# Fitting a Minibinder to a Hymenobacter DUF4738 Protein

The binding site on this DUF4738 domain-containing protein from Hymenobacter consists mostly of loops, where hydrophobic side chains lie among acidic ones. A binder must cover the nonpolar surface without leaving nearby carboxylates and backbone groups deprived of both water and hydrogen-bond partners.

The target sequence was: MKQAVLFLLVVLGCARCASPDPATSEAPAVPLPPAPSSSSTYWPVDPEIDQRDTLLPGPDRYRVRVVTTCLNDSAVLLSPVEGDTSPERLYAHNYHSKLVITRAGHPWANATLSKTLFRNHPVLQGFVPLPELALSRTAYLRRQRGEFVFYTRLGVPDSDIFVEAEVALNPATGLRVVQVMEQVNEPDEE

The starting 64-residue minibinder was: NSSGLTDDEVVAKLEARIAELPPGEYAGMTPFQKMKFIREVLPELGITSFREAYRFYRKLKALQ

Folding the sequences together gives this model.
Amino acid sequence: MKQAVLFLLVVLGCARCASPDPATSEAPAVPLPPAPSSSSTYWPVDPEIDQRDTLLPGPDRYRVRVVTTCLNDSAVLLSPVEGDTSPERLYAHNYHSKLVITRAGHPWANATLSKTLFRNHPVLQGFVPLPELALSRTAYLRRQRGEFVFYTRLGVPDSDIFVEAEVALNPATGLRVVQVMEQVNEPDEE
Amino acid sequence: NSSGLTDDEVVAKLEARIAELPPGEYAGMTPFQKMKFIREVLPELGITSFREAYRFYRKLKALQ
Repeated sequence: MKQAVLFLLVVLGCARCASPDPATSEAPAVPLPPAPSSSSTYWPVDPEIDQRDTLLPGPDRYRVRVVTTCLNDSAVLLSPVEGDTSPERLYAHNYHSKLVITRAGHPWANATLSKTLFRNHPVLQGFVPLPELALSRTAYLRRQRGEFVFYTRLGVPDSDIFVEAEVALNPATGLRVVQVMEQVNEPDEE
Repeated sequence: NSSGLTDDEVVAKLEARIAELPPGEYAGMTPFQKMKFIREVLPELGITSFREAYRFYRKLKALQ
């Protein structure tokens, strides 16, 4: 089944329906021979902010907040749909996640997680270029050895290709990559 | 000049290399692993871009 292709076709179709192709609006405007008209559409058009908030049990009253928002300047160019000859360039948004931890209501640690943390990771290096990846699905997992561990995903948008990662936030030293895991086969409900 | 091959010829080469694997090994790979395999084969044909590798990944997937 072409689930990823089907979702993307719906997304691309909406972008095509919602964003008129500038090439279809013209004959190029003169006084100069114009560059070939191309348009850029960023998808989703209205990216939502994902907010997650976890209050940990125990006397320290740790609260872990994860706010994931769109980056406007690091979008990923999508591969054309098979058979589509449109000159329109479609981009998927990339994201970053702000990680904020309070202890008993007081600031404890914070960081911004972006895909650039993974720039030289061996699982990705020489194999999936960082510009082809978008960060998504960042969530708190667990506390471990005085650090807070988060899950995130780096995926090729509009595809079933991704890796999963765990990162640790240490209040003294900041973010580090704990591991990058190649995707595992999932049962066929996706 | 690396693109003297048709898409069907590239797919045939990939299928031949898949056939060299133990039965079921390619089918049991994750999409990430399949891309890695394809990206290791395609340079033999002069194809080095990630986007071309992804395009052939989709073509092979459609043949399943």

All structures and binding outcomes described here were computed, not measured.

## 1. Glutamate at position 36

The first design had glutamate in place of Lys36, which lay in binder helix 2 against target Phe127. Compared with the starting design, this replacement produced far looser predicted binding.

No reliable binding arrangement emerged, although an added negative charge plausibly suited this acidic site poorly. The starting design remained the current lead.

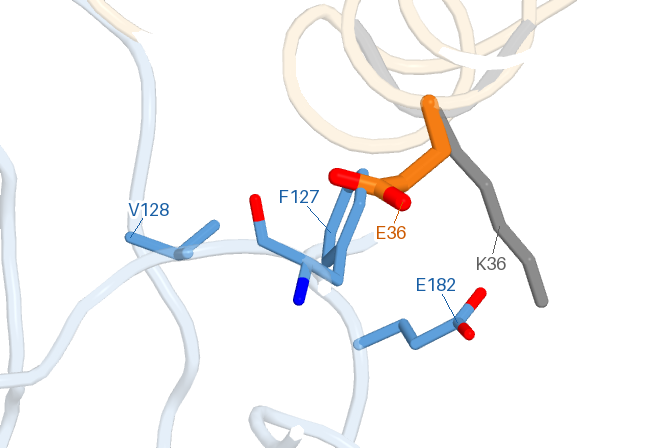
Glutamate (orange) in place of binder Lys36 (gray), overlaid on the earlier pose, with target Phe127, Val128 and Glu182 (blue). Throughout, dashed lines are the polar contacts of just the one model drawn; the description keeps to bonds found in a majority of the models.

## 2. Isoleucine at position 35

Next came isoleucine in place of Met35, a helix 2 residue touching target Ile161. With this replacement, the binder was predicted to bind more loosely.

The complex could not be modelled confidently. A shorter, branched side chain may have lacked methionine's flexible reach, and Met35 stayed.

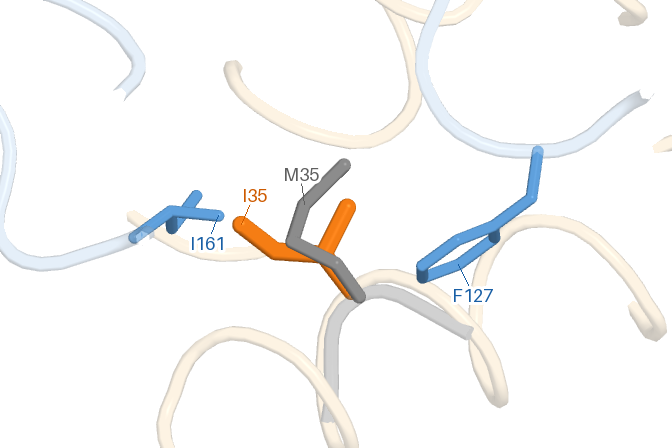
Isoleucine in place of Met35, overlaid on the earlier pose, with target Phe127 and Ile161.

## 3. Threonine at 36, arginine at 54

This design combined threonine in place of Lys36, beside target Phe127, with arginine in place of Tyr54, which rested in helix 3 against target Ser79, Ser159 and Ile161. Its predicted binding was judged worse than the current lead's.

The pose was uncertain, and neither replacement could be blamed separately. Both were dropped.

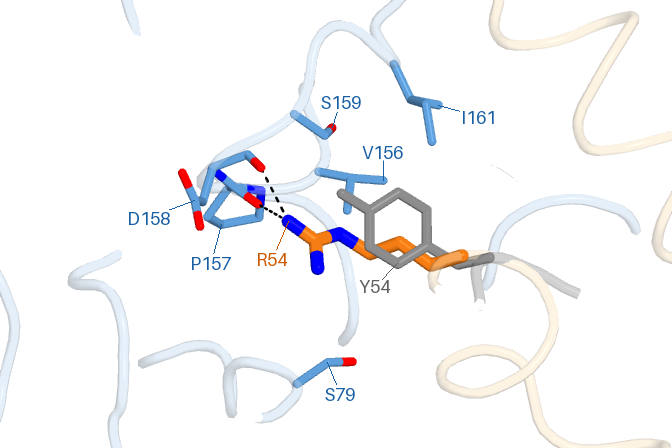
Arginine in place of Tyr54, with target Ser79, Ser159 and Ile161.

## 4. Glutamine at position 54

Glutamine in place of Tyr54 altered the same contact with target Ser79, Ser159 and Ile161. With glutamine present, modelled binding was stronger than for the current lead.

Gln54 only grazed target Ser79, Val156 and Ser159, so added contact did not explain the gain. Perhaps a smaller, neutral side chain fitted more easily between these loops. This design became the current lead.

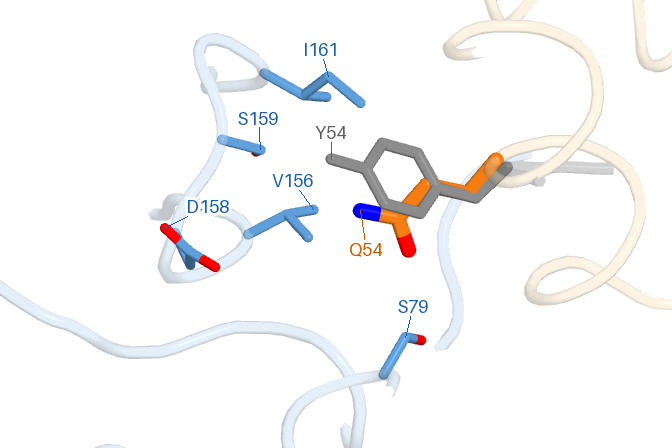
Glutamine in place of Tyr54, with target Ser79, Val156, Ser159 and Ile161.

## 5. Leucine at 50, tyrosine at 51

Helix 3 received leucine in place of Phe50 and tyrosine in place of Arg51. The phenylalanine had touched target Val128, Pro129, Glu132 and Val156. The arginine had hydrogen-bonded to target Ser79 and the Leu77 backbone, and lain against Glu132 in a salt bridge. Together, the replacements produced far looser predicted binding than the current lead.

No dependable pose was found. Disturbing either the nonpolar patch or the polar network could have been responsible, and both original residues stayed.

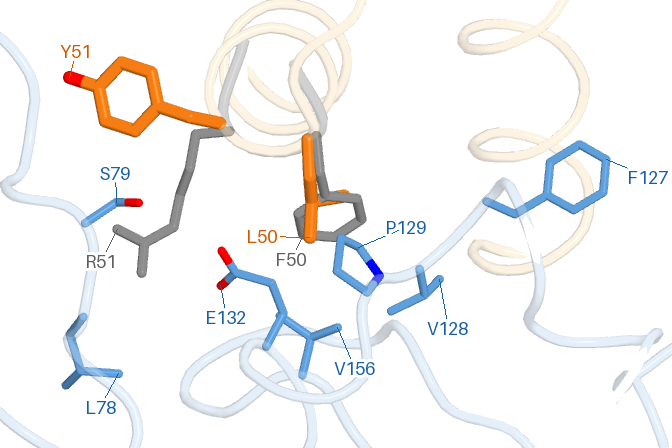
Leucine and tyrosine in place of Phe50 and Arg51, overlaid on the earlier pose, with target Ser79, Val128, Pro129 and Glu132.

## 6. Leucine at position 39

In helix 2, Arg39 touched target Phe127 and hydrogen-bonded to its backbone. Once leucine stood in place of Arg39, the binder was predicted to bind about as before.

Leucine lost the hydrogen bond but still met Phe127, suggesting that nonpolar contact mattered more here than charge. The current lead was unchanged.

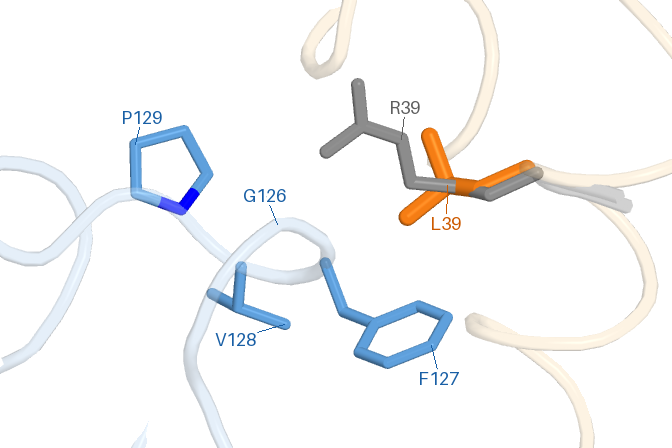
Leucine in place of Arg39, with target Gly126 and Phe127.

## 7. Serine at position 30

The loop before helix 2 received serine in place of Thr30, which had touched target Gln183 and Val184 and hydrogen-bonded to the Gln183 backbone. Against the current lead, computed binding was judged better.

Serine, which keeps threonine's hydroxyl without its methyl group, made the same contacts, leaving the gain unexplained. Ser30 was carried forward.

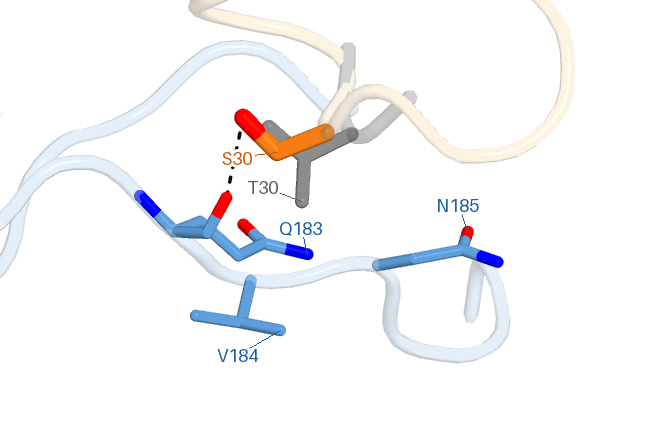
Serine in place of Thr30, with target Gln183, Val184 and Asn185.

## 8. Alanine at 28 and 51

Alanine was put in place of both Gly28, a loop residue then without steady target contact, and Arg51, the partner of target Leu77, Ser79 and Glu132. With both present, predicted binding was far weaker than for the current lead.

Ala28 formed a backbone hydrogen bond to target Asn185, while Ala51 merely brushed Ser79. Binder Lys36 also lost a salt bridge to target Glu182. Losing the arginine's contacts was the likelier cause, though not isolated here. Neither replacement was kept.

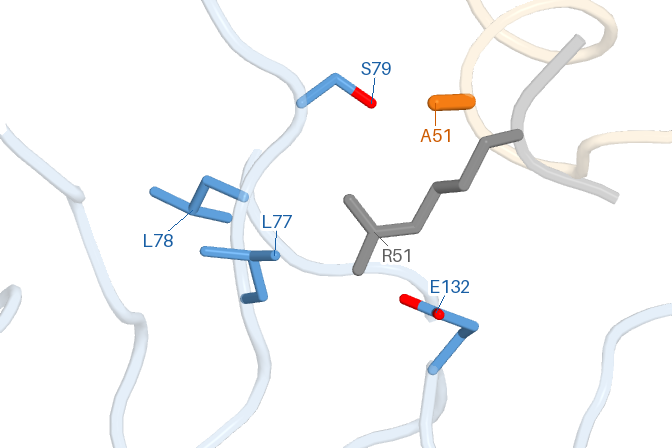
Alanine in place of Arg51, with target Leu77, Ser79 and Glu132.

## 9. Glutamate at 54 and 59

Helix 3 took glutamate in place of both Gln54, which lightly touched target Ser79, Val156, Ser159 and Ile161, and Lys59, which formed a salt bridge with target Glu82. The pair produced far looser modelled binding than the current lead.

Glu54 hydrogen-bonded to target Ser79, binder Arg51 lost its bond to that serine, and Glu59 found no steady partner. Extra negative charge near an acidic surface probably hurt, and both replacements were discarded.

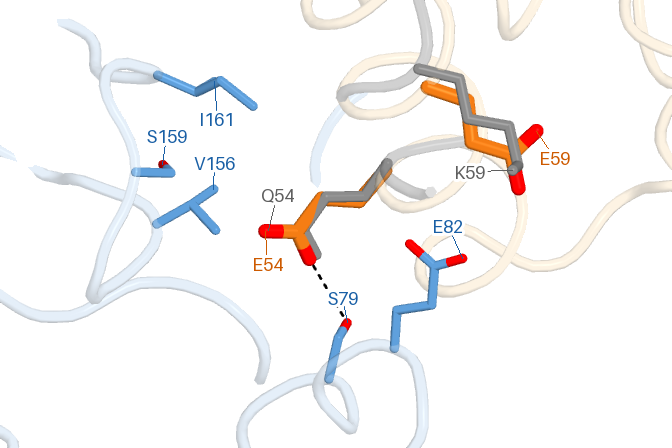
Glutamate in place of Gln54 and Lys59, with target Ser79 and Glu82.

## 10. Glutamine at position 51

Glutamine in place of Arg51 changed only the residue linking target Leu77, Ser79 and Glu132. With this replacement, the binder was predicted to bind far more loosely than the current lead.

Glutamine hydrogen-bonded to Glu132 but no longer lay closely against it, and the salt bridge and other hydrogen bonds disappeared. A hydrogen bond alone was apparently insufficient, so Arg51 stayed.

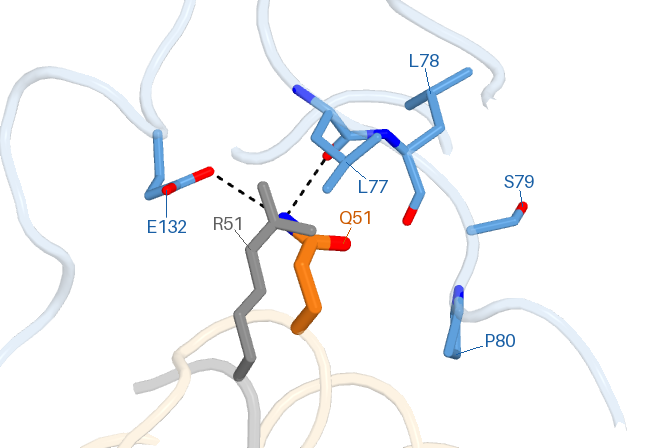
Glutamine in place of Arg51, with target Leu77, Ser79 and Glu132.

## 11. Arginine at 36, phenylalanine at 39

This design had arginine in place of Lys36 and phenylalanine in place of Arg39. Both old residues had touched target Phe127, with Arg39 bonding to its backbone and Lys36 also pairing with target Glu182. Predicted binding was judged better than the current lead's.

Arg36 kept lysine's contacts and added a hydrogen bond to the target's Val123 backbone. Phe39 lay against Phe127, as binder Phe32, Met35 and Phe50 now did too. Fuller enclosure of that ring may have helped, though neither replacement earned separate credit. Both entered the current lead.

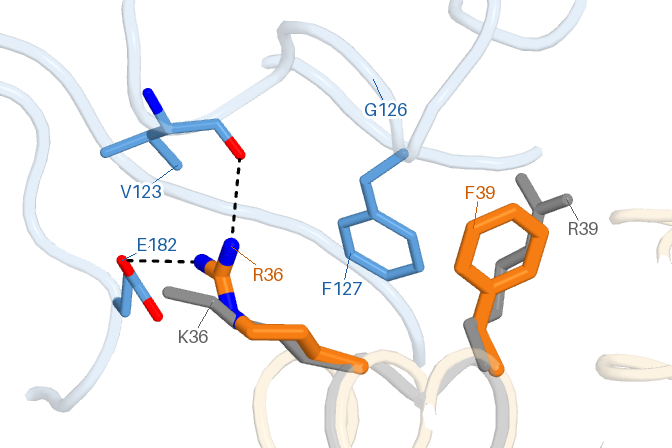
Arginine and phenylalanine in place of Lys36 and Arg39, with the old binder overlaid on the new pose beside target Val123, Phe127 and Glu182.

## 12. Alanine at position 35

Alanine in place of Met35 shortened a side chain that now touched target Phe127 and Ile161. With alanine present, computed binding was weaker than for the current lead.

Ala35 still met both residues, but binder Phe32 lost contact with target Leu124 and Val128. As the isoleucine result also suggested, methionine's length may have supported the surrounding fit. Met35 was retained.

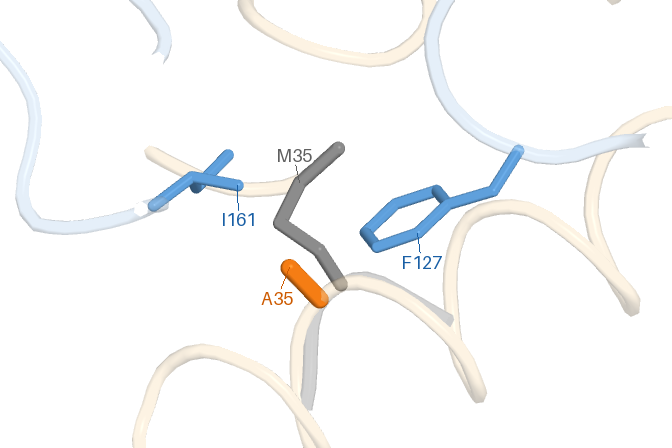
Alanine in place of Met35, with target Phe127 and Ile161.

## 13. Glycine at 31, tryptophan at 39

Helix 2 received glycine in place of Pro31, which had touched target Asp160 and Ile161, and tryptophan in place of Phe39, beside target Phe127. Compared with the current lead, these produced tighter predicted binding.

Gly31 made only slight contact, while Trp39 stayed against Phe127 and hydrogen-bonded to the target's Gly126 backbone. Its indole, offering both a broad face and an NH donor, plausibly helped, although glycine may also have contributed. Both were carried forward.

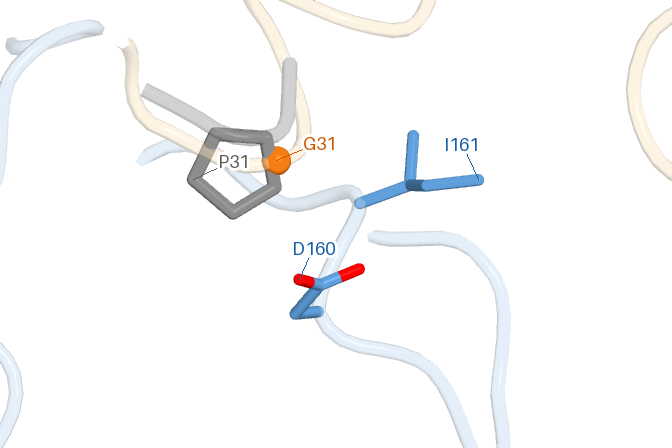
Glycine in place of Pro31, with target Asp160 and Ile161.

## 14. Histidine at 51, asparagine at 55

Helix 3 took histidine in place of Arg51, the partner of target Leu77, Ser79 and Glu132, and asparagine in place of Arg55, which formed a salt bridge with target Glu82. With both replacements, the binder was predicted to bind about as before.

Asn55 skimmed target Pro80 and Glu82. His51 hydrogen-bonded to Glu132 and, unlike glutamine, also rested against it. That close fit may have compensated, but the contacts did not fully explain why losing the salt bridges was tolerated. The current lead stood.

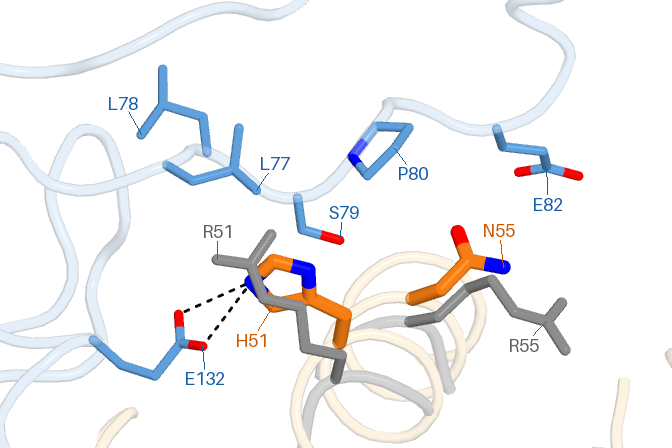
Histidine and asparagine in place of Arg51 and Arg55, with target Pro80, Glu82 and Glu132.

## 15. Leucine at 33, arginine at 61

This design had leucine in place of Gln33 in helix 2 and arginine in place of Lys61 in helix 3. The glutamine had touched target Glu182 and hydrogen-bonded to Gln183, while the lysine had paired with target Asp160. With both present, modelled binding was about the same as for the current lead.

Leu33 touched the same residues without the hydrogen bond, and Arg61 preserved the salt bridge, so the interface probably changed little. Neither was kept.

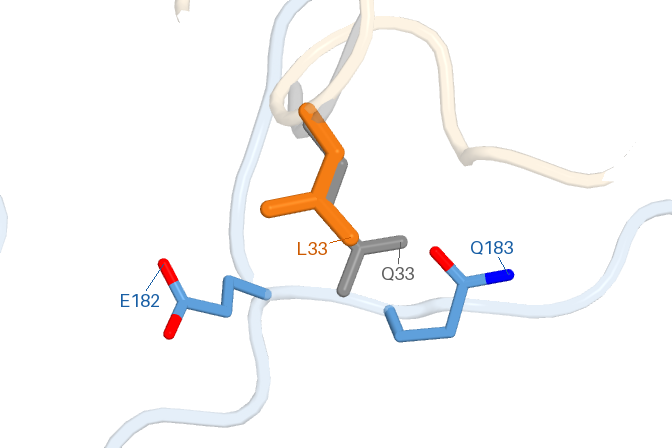
Leucine in place of Gln33, with target Glu182 and Gln183.

## What the target wants from a binder

Design 13 was the best overall, with far stronger predicted binding than the start. It carried Ser30, Gly31, Arg36, Trp39 and Gln54.

Its sequence was: NSSGLTDDEVVAKLEARIAELPPGEYAGMSGFQKMRFIWEVLPELGITSFREAQRFYRKLKALQ

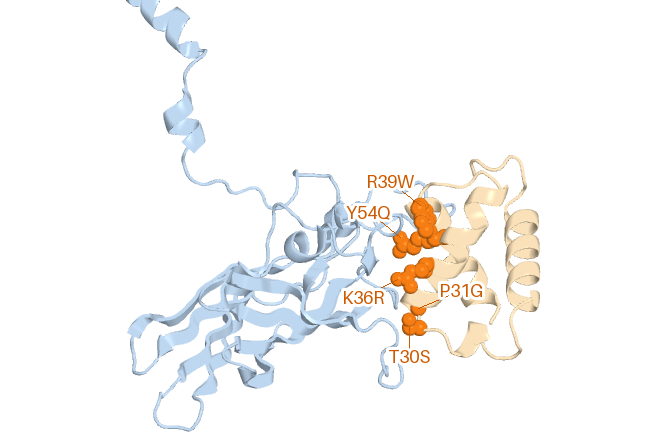
The final complex, with the target pale blue, the binder pale orange and side chains differing from the start as orange spheres.

The predictions favored a nonpolar center, with binder Phe32, Met35 and Phe50 covering the target surface around Phe127 and Ile161. Position 35 fared best with methionine's long, flexible chain, while Phe32 was never varied. Position 39 did not need a charge, and tryptophan there, adopted alongside Gly31, combined ring contact with a backbone hydrogen bond.

Around this center, the predictions favored a positive residue at 36 near target Glu182, and a residue at 51 that both lay against and hydrogen-bonded to target Glu132: arginine, or histidine as tested with Asn55. They also preferred serine at 30 and neutral glutamine at 54. They disfavored shortening Met35, putting glutamine at 51, and introducing glutamate at 36 or at 54 and 59 together.